# Fitting a minibinder to a sugar-binding domain

A leucine on one strand of the target offered a binder both a backbone to hydrogen-bond with and a greasy side chain to lean on. That target was a sugar-binding domain-containing protein from Enterobacteriaceae, and its partner was an 87-residue minibinder. All structures and binding effects here were computed, and none has been checked by experiment.

Target sequence: MAIVGIGAVSQQDDATIIRSGYISQGEQLMIGRKGAVGDILGYFFDAKGDVVTDIKIHNELIGLPLSALKTIPVRVGVAGGENKAEAIAAAIKGGYINALVTDQDTAAAILRS

Starting binder: GSKKKDYLLLIFPIEDDDDDDGYLVFVADIDDKDPKLKVYKIKDLDDLKEFDKDPDKAGKKSDKVKDFNEKSLKKVAKKVIKAIRNA

Backbone model:
């Protein structure tokens, strides 16, 4: 079983790896211009759930790649916040998670995304 | 495990003062014209490992679906199940 957080690439909220101080806000803006809407484990993906290419940081990450994550039978995403709705929807579309821990307001926002 | 048996769909922590610490797990059959939400209560997320094998043994069926907006939850459940099946 894997349990992962989902970060948003938006003007109102920072991706998980930005909140930790790993990349600058300027780097986040460039990643967003490449089409990224969210991240899992520091891997940025677009609205279709595809990992965004040409992200230098993806070559520097230590740990489980998203392809290996998808081999785990139970994959739980944990995320709260209506501003994360697009990132959560993309994570589901990409098949990175097959269960979601959230709240009712966030769930309703996913419907609109 | 088989992706066609995705009983792990939408999970809400229980934060009420009913002394029921845990999670509500909502599952819906998308192919049903009038789908019912199946709701189970589990104590912790580790119970999800057994839920994939046997939901009725891993969790307890719950009627707490009445504490939620069931219509909105059905729509979210259908969207998530469809996305998982098409992944």
């Amino acid at each position: 079983m894997a349990i992962v957080g989902i970060g948003a690439v938006s003007q109102q909220d920072d991706a998980t790896i930005i909140r930790s101080g790993y990349i600058s806000q300027g780097e986040q803006l460039m990643i967003g211009r490449k089409g990224a809407v969210g991240d899992i484990l520091g891997y940025f993906f677009d609205a279709k759930g595809d990992v965004v290419t040409d992200i230098k940081i993806h070559n520097e990450l230590i740990g489980l790649p998203l392809s290996a994550l998808k081999t785990i039978p139970v994959r739980v995403g944990v995320a709260g916040g209506e501003n994360k709705a697009e990132a959560i929807a993309a994570a589901i579309k990409g098949g990175y998670i097959n269960a979601l821990v959230t709240d009712q307001d966030t769930a309703a926002a996913i419907l609109r995304s | 495990g088989s992706k066609k048996k995705d009983y792990l769909l939408l999970i809400f922590p229980i934060e009420d003062d009913d002394d029921d610490d845990g999670y509500l797990v909502f599952v819906a059959d998308i192919d049903d014209k009038d789908p019912k939400l199946k709701v189970y209560k589990i104590k912790d997320l580790d119970d999800l490992k057994e839920f994939d094998k046997d939901p009725d043994k891993a969790g307890k069926k719950s009627d707490k679906v009445k504490d939620f907006n069931e219509k909105s939850l059905k729509k979210v459940a259908k969207k998530v199940i469809k996305a998982i099946r098409n992944a």

Initially, the binder's first strand paired with target L100 and T102, its first helix met target M1 and V101, and its third helix lay against target I92, A107 and L111. Below, residues belong to the binder unless marked as the target's.

## Round 1: A87->S

With A87->S, the modelled interface improved, making this the current lead. Both versions of the binder's last residue only grazed target K93. Serine may suit an exposed chain end, but the contacts did not explain the gain.

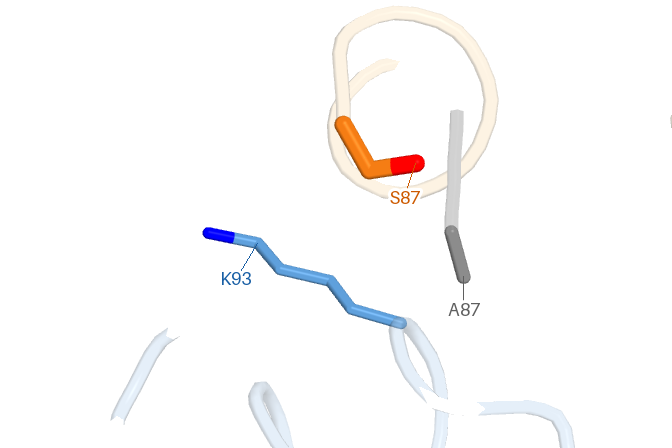
A87->S near target K93, with the old binder overlaid on the new pose, the old side chain gray, the new one orange and the target blue. These views use one predicted model apiece and draw its polar contacts as dashes; some don't hold up in repeat predictions, and the text doesn't count them.

## Round 2: I11->A

The edit I11->A scored far below the current lead. On the first strand, isoleucine had made backbone hydrogen bonds to target L100 and T102 while nestling against target L100 and V101. The alanine variant could not be placed reliably, suggesting that strand pairing needed hydrophobic support.

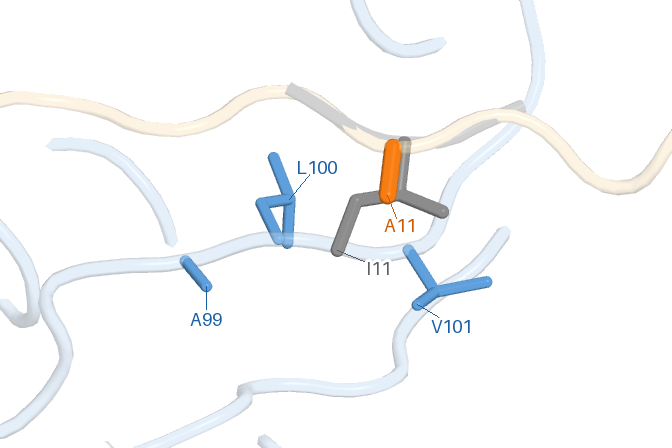
I11->A beside target A99, L100 and V101.

## Round 3: V76->A

Trimming the third helix with V76->A was expected to reduce affinity. Valine had rested on target A107, whereas alanine merely brushed target L111. A lone methyl group probably left the space between the helices underfilled.

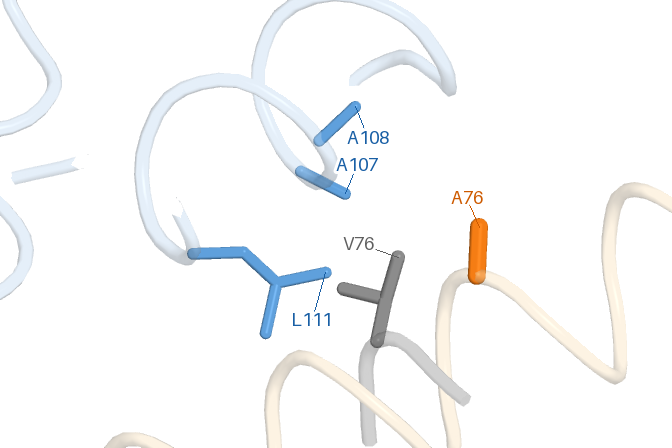
V76->A with target A107, A108 and L111.

## Round 4: L8->I and N69->K

Together, L8->I and N69->K had a negative predicted effect. Strand position 8 still met target N98, and loop position 69, previously unengaged, skimmed target Q104. Meanwhile, I11 lost its packing against target L100. Neither edit could be singled out.

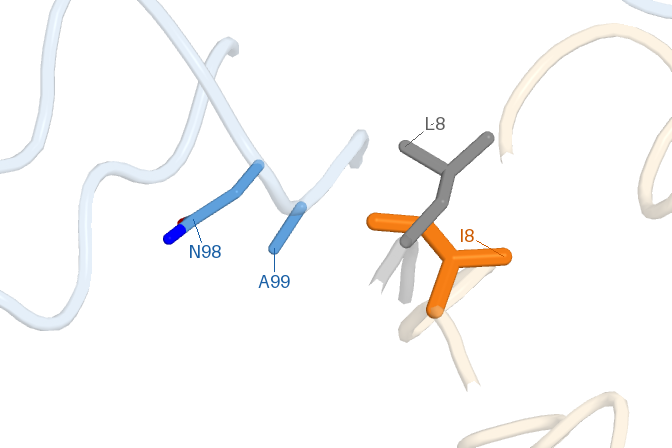
L8->I next to target N98 and A99.

## Round 5: K4->Y and V80->L

Combining K4->Y with V80->L was expected to enhance affinity greatly, and both joined S87 in the current lead. Loop residue K4 had lacked a steady partner, but tyrosine reached target V74. On the third helix, V80 had only grazed target I110 and L111, while leucine settled against target A89, I92 and I110.

Elsewhere, D67 gained a backbone hydrogen bond to target Q104, F68 leaned on that same residue, and K75 met target L111. Fuller hydrophobic coverage plausibly helped, though each edit's share was unknown.

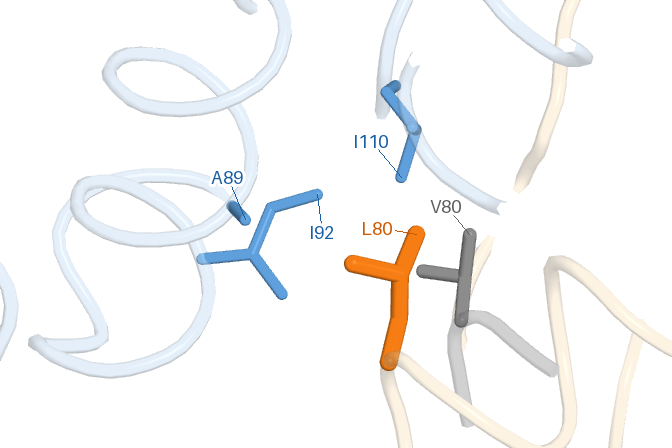
V80->L among target A89, I92 and I110.

## Round 6: K5->R and P13->I

The modelled interface deteriorated sharply with K5->R and P13->I. Loop residue K5 had made no lasting contact, while P13, on the first strand, had touched target V101. No dependable binding arrangement emerged, so there were no new contacts to interpret.

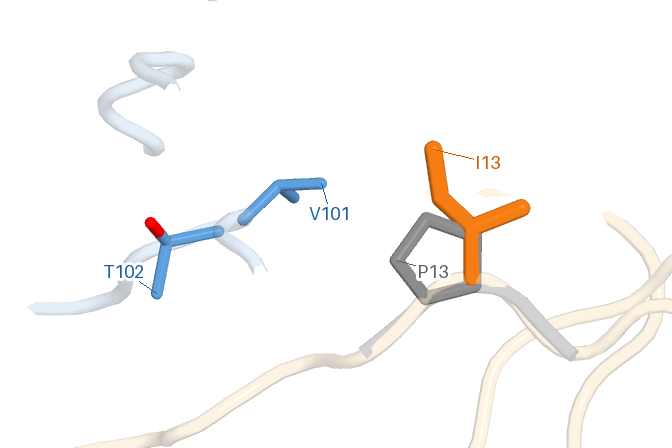
P13->I near target V101 and T102.

## Round 7: K66->L and V76->Y

The pair K66->L and V76->Y scored far below the current lead. K66, on the second helix, had no steady partner, while V76 had fitted against target A107 and L111. The variant's placement was uncertain. Tyrosine may have crowded the helices, though K66->L could also have contributed.

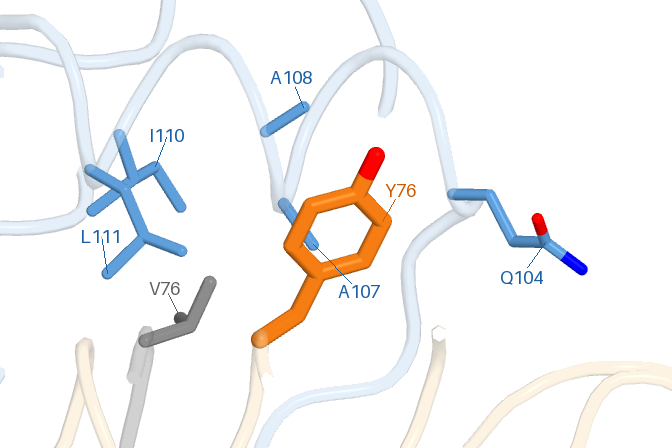
V76->Y with target Q104, A107, A108, I110 and L111.

## Round 8: K5->R and I84->W

The predicted effect of K5->R with I84->W was negative. Position 5 stayed unengaged. On the third helix, tryptophan kept isoleucine's contact with target I92 and added target N98. However, V76 and K79 lost their packing against target L111, and A83 left target K93, perhaps because the bulky ring displaced the helix.

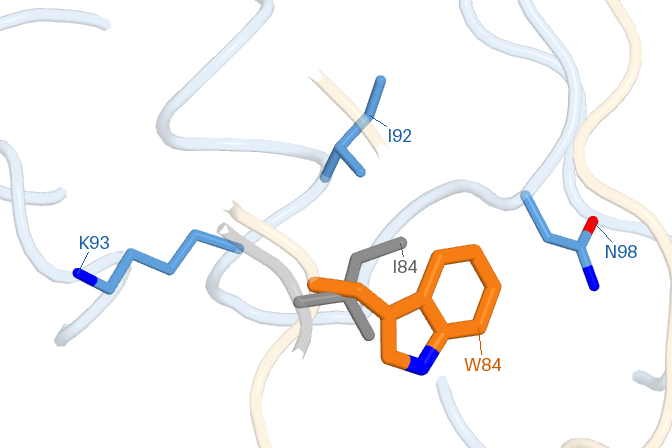
I84->W beside target I92, K93 and N98.

## Round 9: F68->Y and K79->I

Making F68->Y and K79->I was expected to reduce affinity greatly. Loop position 68 lost target Q104. On the third helix, isoleucine still touched target L111 but could not replace lysine's hydrogen bonds to the backbone of target I110, L111 and S113. D67, V76 and L80 also shed contacts, and these losses apparently outweighed a new one between D52 and target V74.

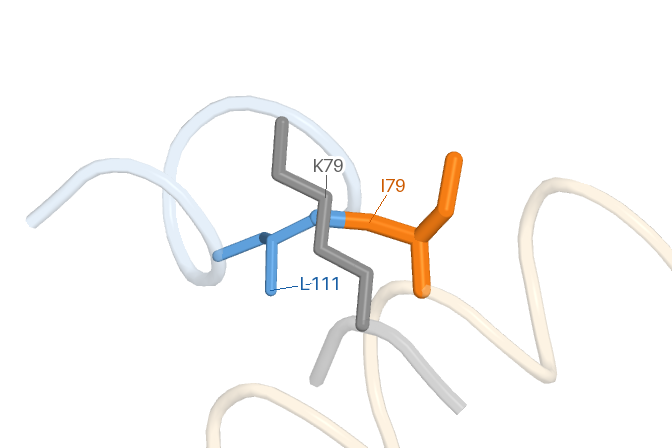
K79->I near target L111, with the old binder overlaid on the new pose.

## Round 10: N69->K

Alone, N69->K made the modelled interface deteriorate sharply. In the current lead, this loop asparagine had a backbone hydrogen bond to target Q104. Lysine held no steady contact, and V76 lost target L111. Asparagine may have supported a loop shape that lysine disfavored.

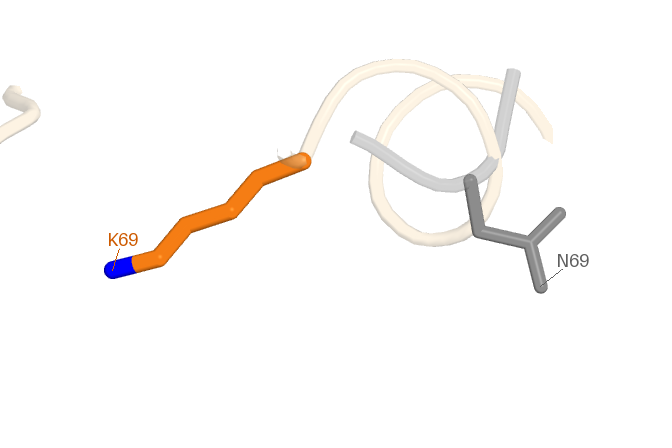
N69->K, with the old binder overlaid on the new pose and no target residue near enough to draw.

## Round 11: L9->A and S87->Y

Pairing L9->A with S87->Y had a strongly negative predicted effect. Strand position 9 kept its backbone bonds to target N98 and L100 and its contact with target A99. Like serine in the current lead, tyrosine touched and hydrogen-bonded to target K93, and it also reached target A89 and S113.

L73 gained target Q104, but F12 and D67 lost it, and K75 lost target L111. Those distant shifts may have mattered, since the local contacts did not explain the drop.

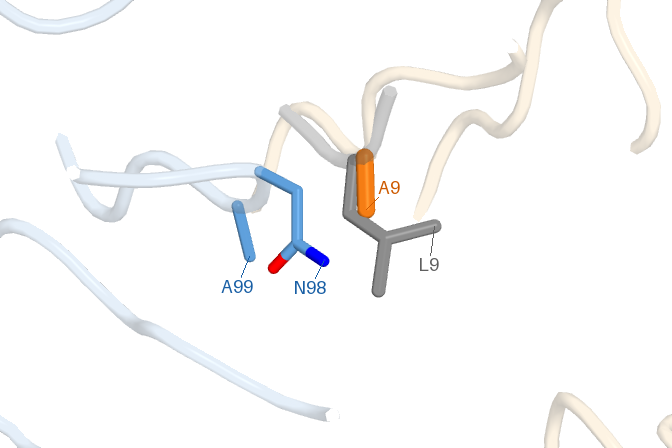
L9->A alongside target N98 and A99.

## Round 12: P13->I

By itself, P13->I scored far below the current lead. Proline had rested against target V101, and isoleucine again left no trustworthy placement. This edit was thus sufficient to reproduce round 6, possibly because proline's rigid ring shaped the strand.

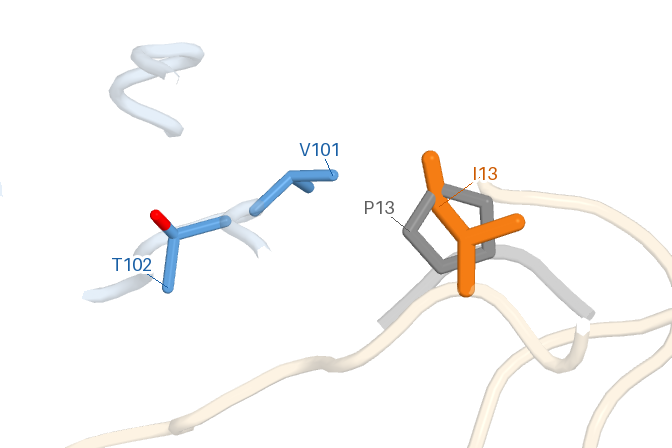
P13->I with target V101 and T102.

## Round 13: I84->W

On its own, I84->W was expected to reduce affinity greatly. Tryptophan met target N98 but gave up target I92, suggesting a poor fit where isoleucine had sat. Why the penalty was milder alongside K5->R was unclear, although the target I92 contact had survived there.

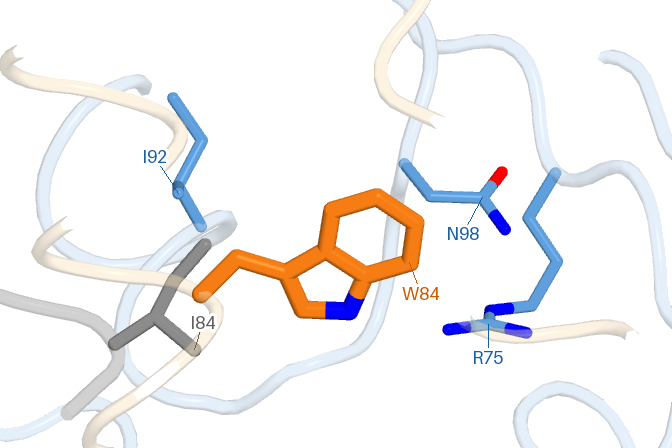
I84->W near target R75, I92 and N98.

## Round 14: K49->S

The predicted effect of K49->S was roughly neutral, and the current lead stayed. On the first helix, lysine had lain against target M1, which serine scarcely reached. That contact apparently contributed little.

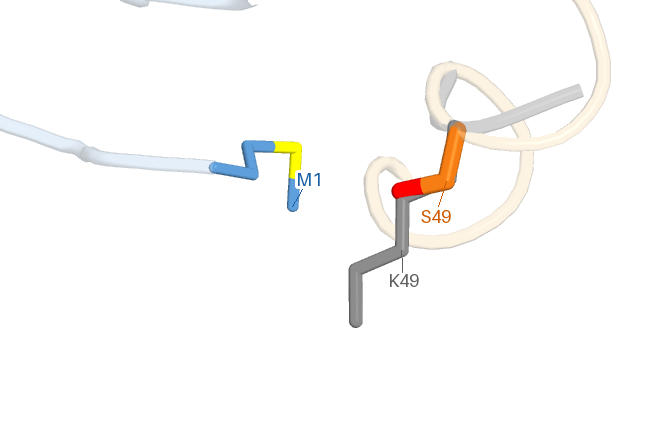
K49->S beside target M1.

## Round 15: L8->I

With L8->I alone, the modelled interface deteriorated. Leucine had sat snugly against target I92 and N98, while isoleucine only skimmed them. The residues are equal in size, so branching closer to the backbone probably spoiled the fit.

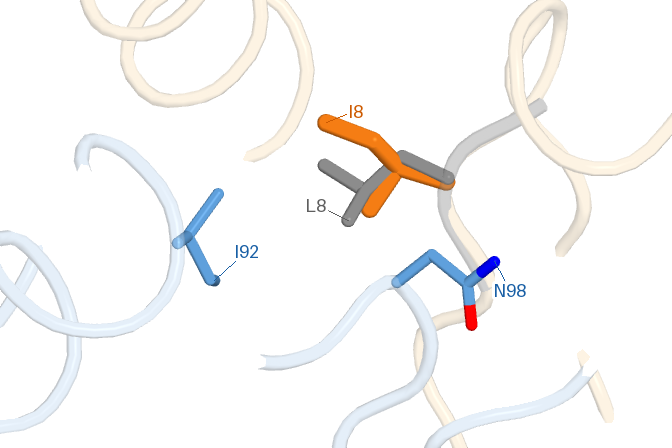
L8->I with target I92 and N98.

## Round 16: D46->L and K79->E

Together, D46->L and K79->E scored far below the current lead. Leucine made fuller contact with target M1 from the first helix. Glutamate still touched target L111 but lost lysine's hydrogen bonds, and its negative charge probably suited the carbonyls at the target's chain end poorly. L80 also lost target A89 and I92, while L73 replaced F12 against target Q104. Neither edit was tested alone.

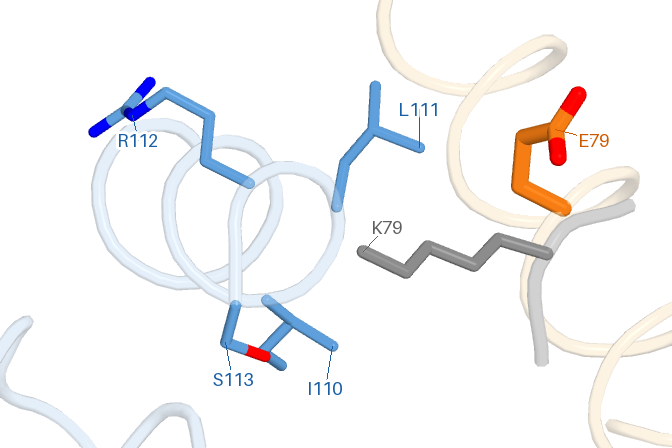
K79->E near target I110, L111, R112 and S113.

## Round 17: F68->K and L73->N

The predicted effect of F68->K with L73->N was strongly negative. Lysine lost phenylalanine's contact with target Q104, while position 73, on the third helix, went from grazing target A107 to grazing target Q104. D67 lost its hydrogen bond, and K75 and V76 left target L111 as L80 gained it. The pair may have unsettled both loop and helix.

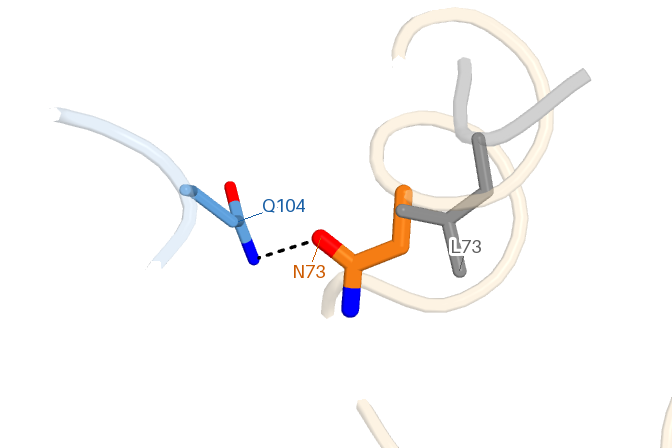
L73->N near target Q104, with the old binder overlaid on the new pose.

## Round 18: L45->F and I84->L

Combining L45->F and I84->L was expected to reduce affinity. On the first helix, phenylalanine kept target V101 and added target M1, I3 and V76. Position 84 still met target I92. The contacts offered no clear reason for the decline, but showed that touching more residues need not help.

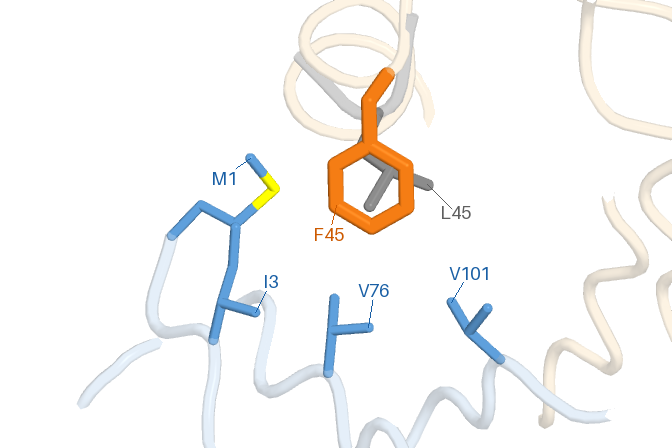
L45->F among target M1, I3, V76 and V101.

## What this target wants

The best design came from round 5. It carried K4->Y, V80->L and A87->S, scored far above the start, and had a confidently predicted interface.

Final binder: GSKYKDYLLLIFPIEDDDDDDGYLVFVADIDDKDPKLKVYKIKDLDDLKEFDKDPDKAGKKSDKVKDFNEKSLKKVAKKLIKAIRNS

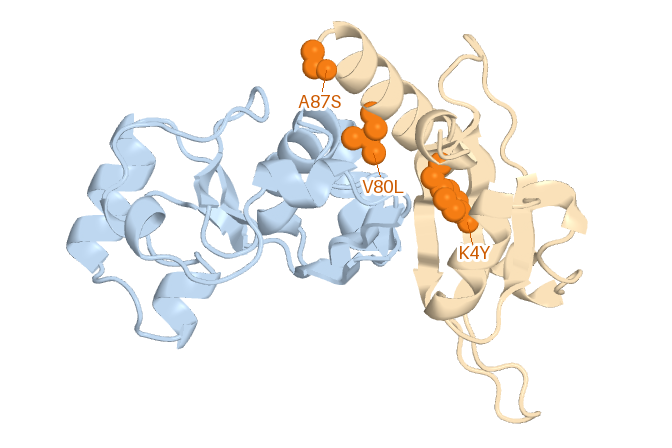
The final complex, with the target pale blue, the binder pale orange and side chains changed from the start as orange spheres.

The predictions favored a binder strand whose backbone paired with target N98, L100 and T102 through L9 and I11. Side-chain shape mattered along it, with leucine preferred at 8, isoleucine at 11 and proline at 13.

On the third helix, they favored medium-sized aliphatic residues: V76 against target A107 and L111, L80 among target A89, I92 and I110, and I84 against target I92. Paired edits also pointed, less conclusively, to aromatic residues at 4 and 68 and a lysine at 79 donating hydrogen bonds to the target's chain end. Small polar residues were preferred at N69, beside target Q104, and S87, beside target K93.

The models argued against shrinking I11 or V76 to alanine, placing tryptophan at 84, or putting lysine at 69. Overall, they favored side chains that filled hydrophobic space while preserving the surrounding hydrogen bonds.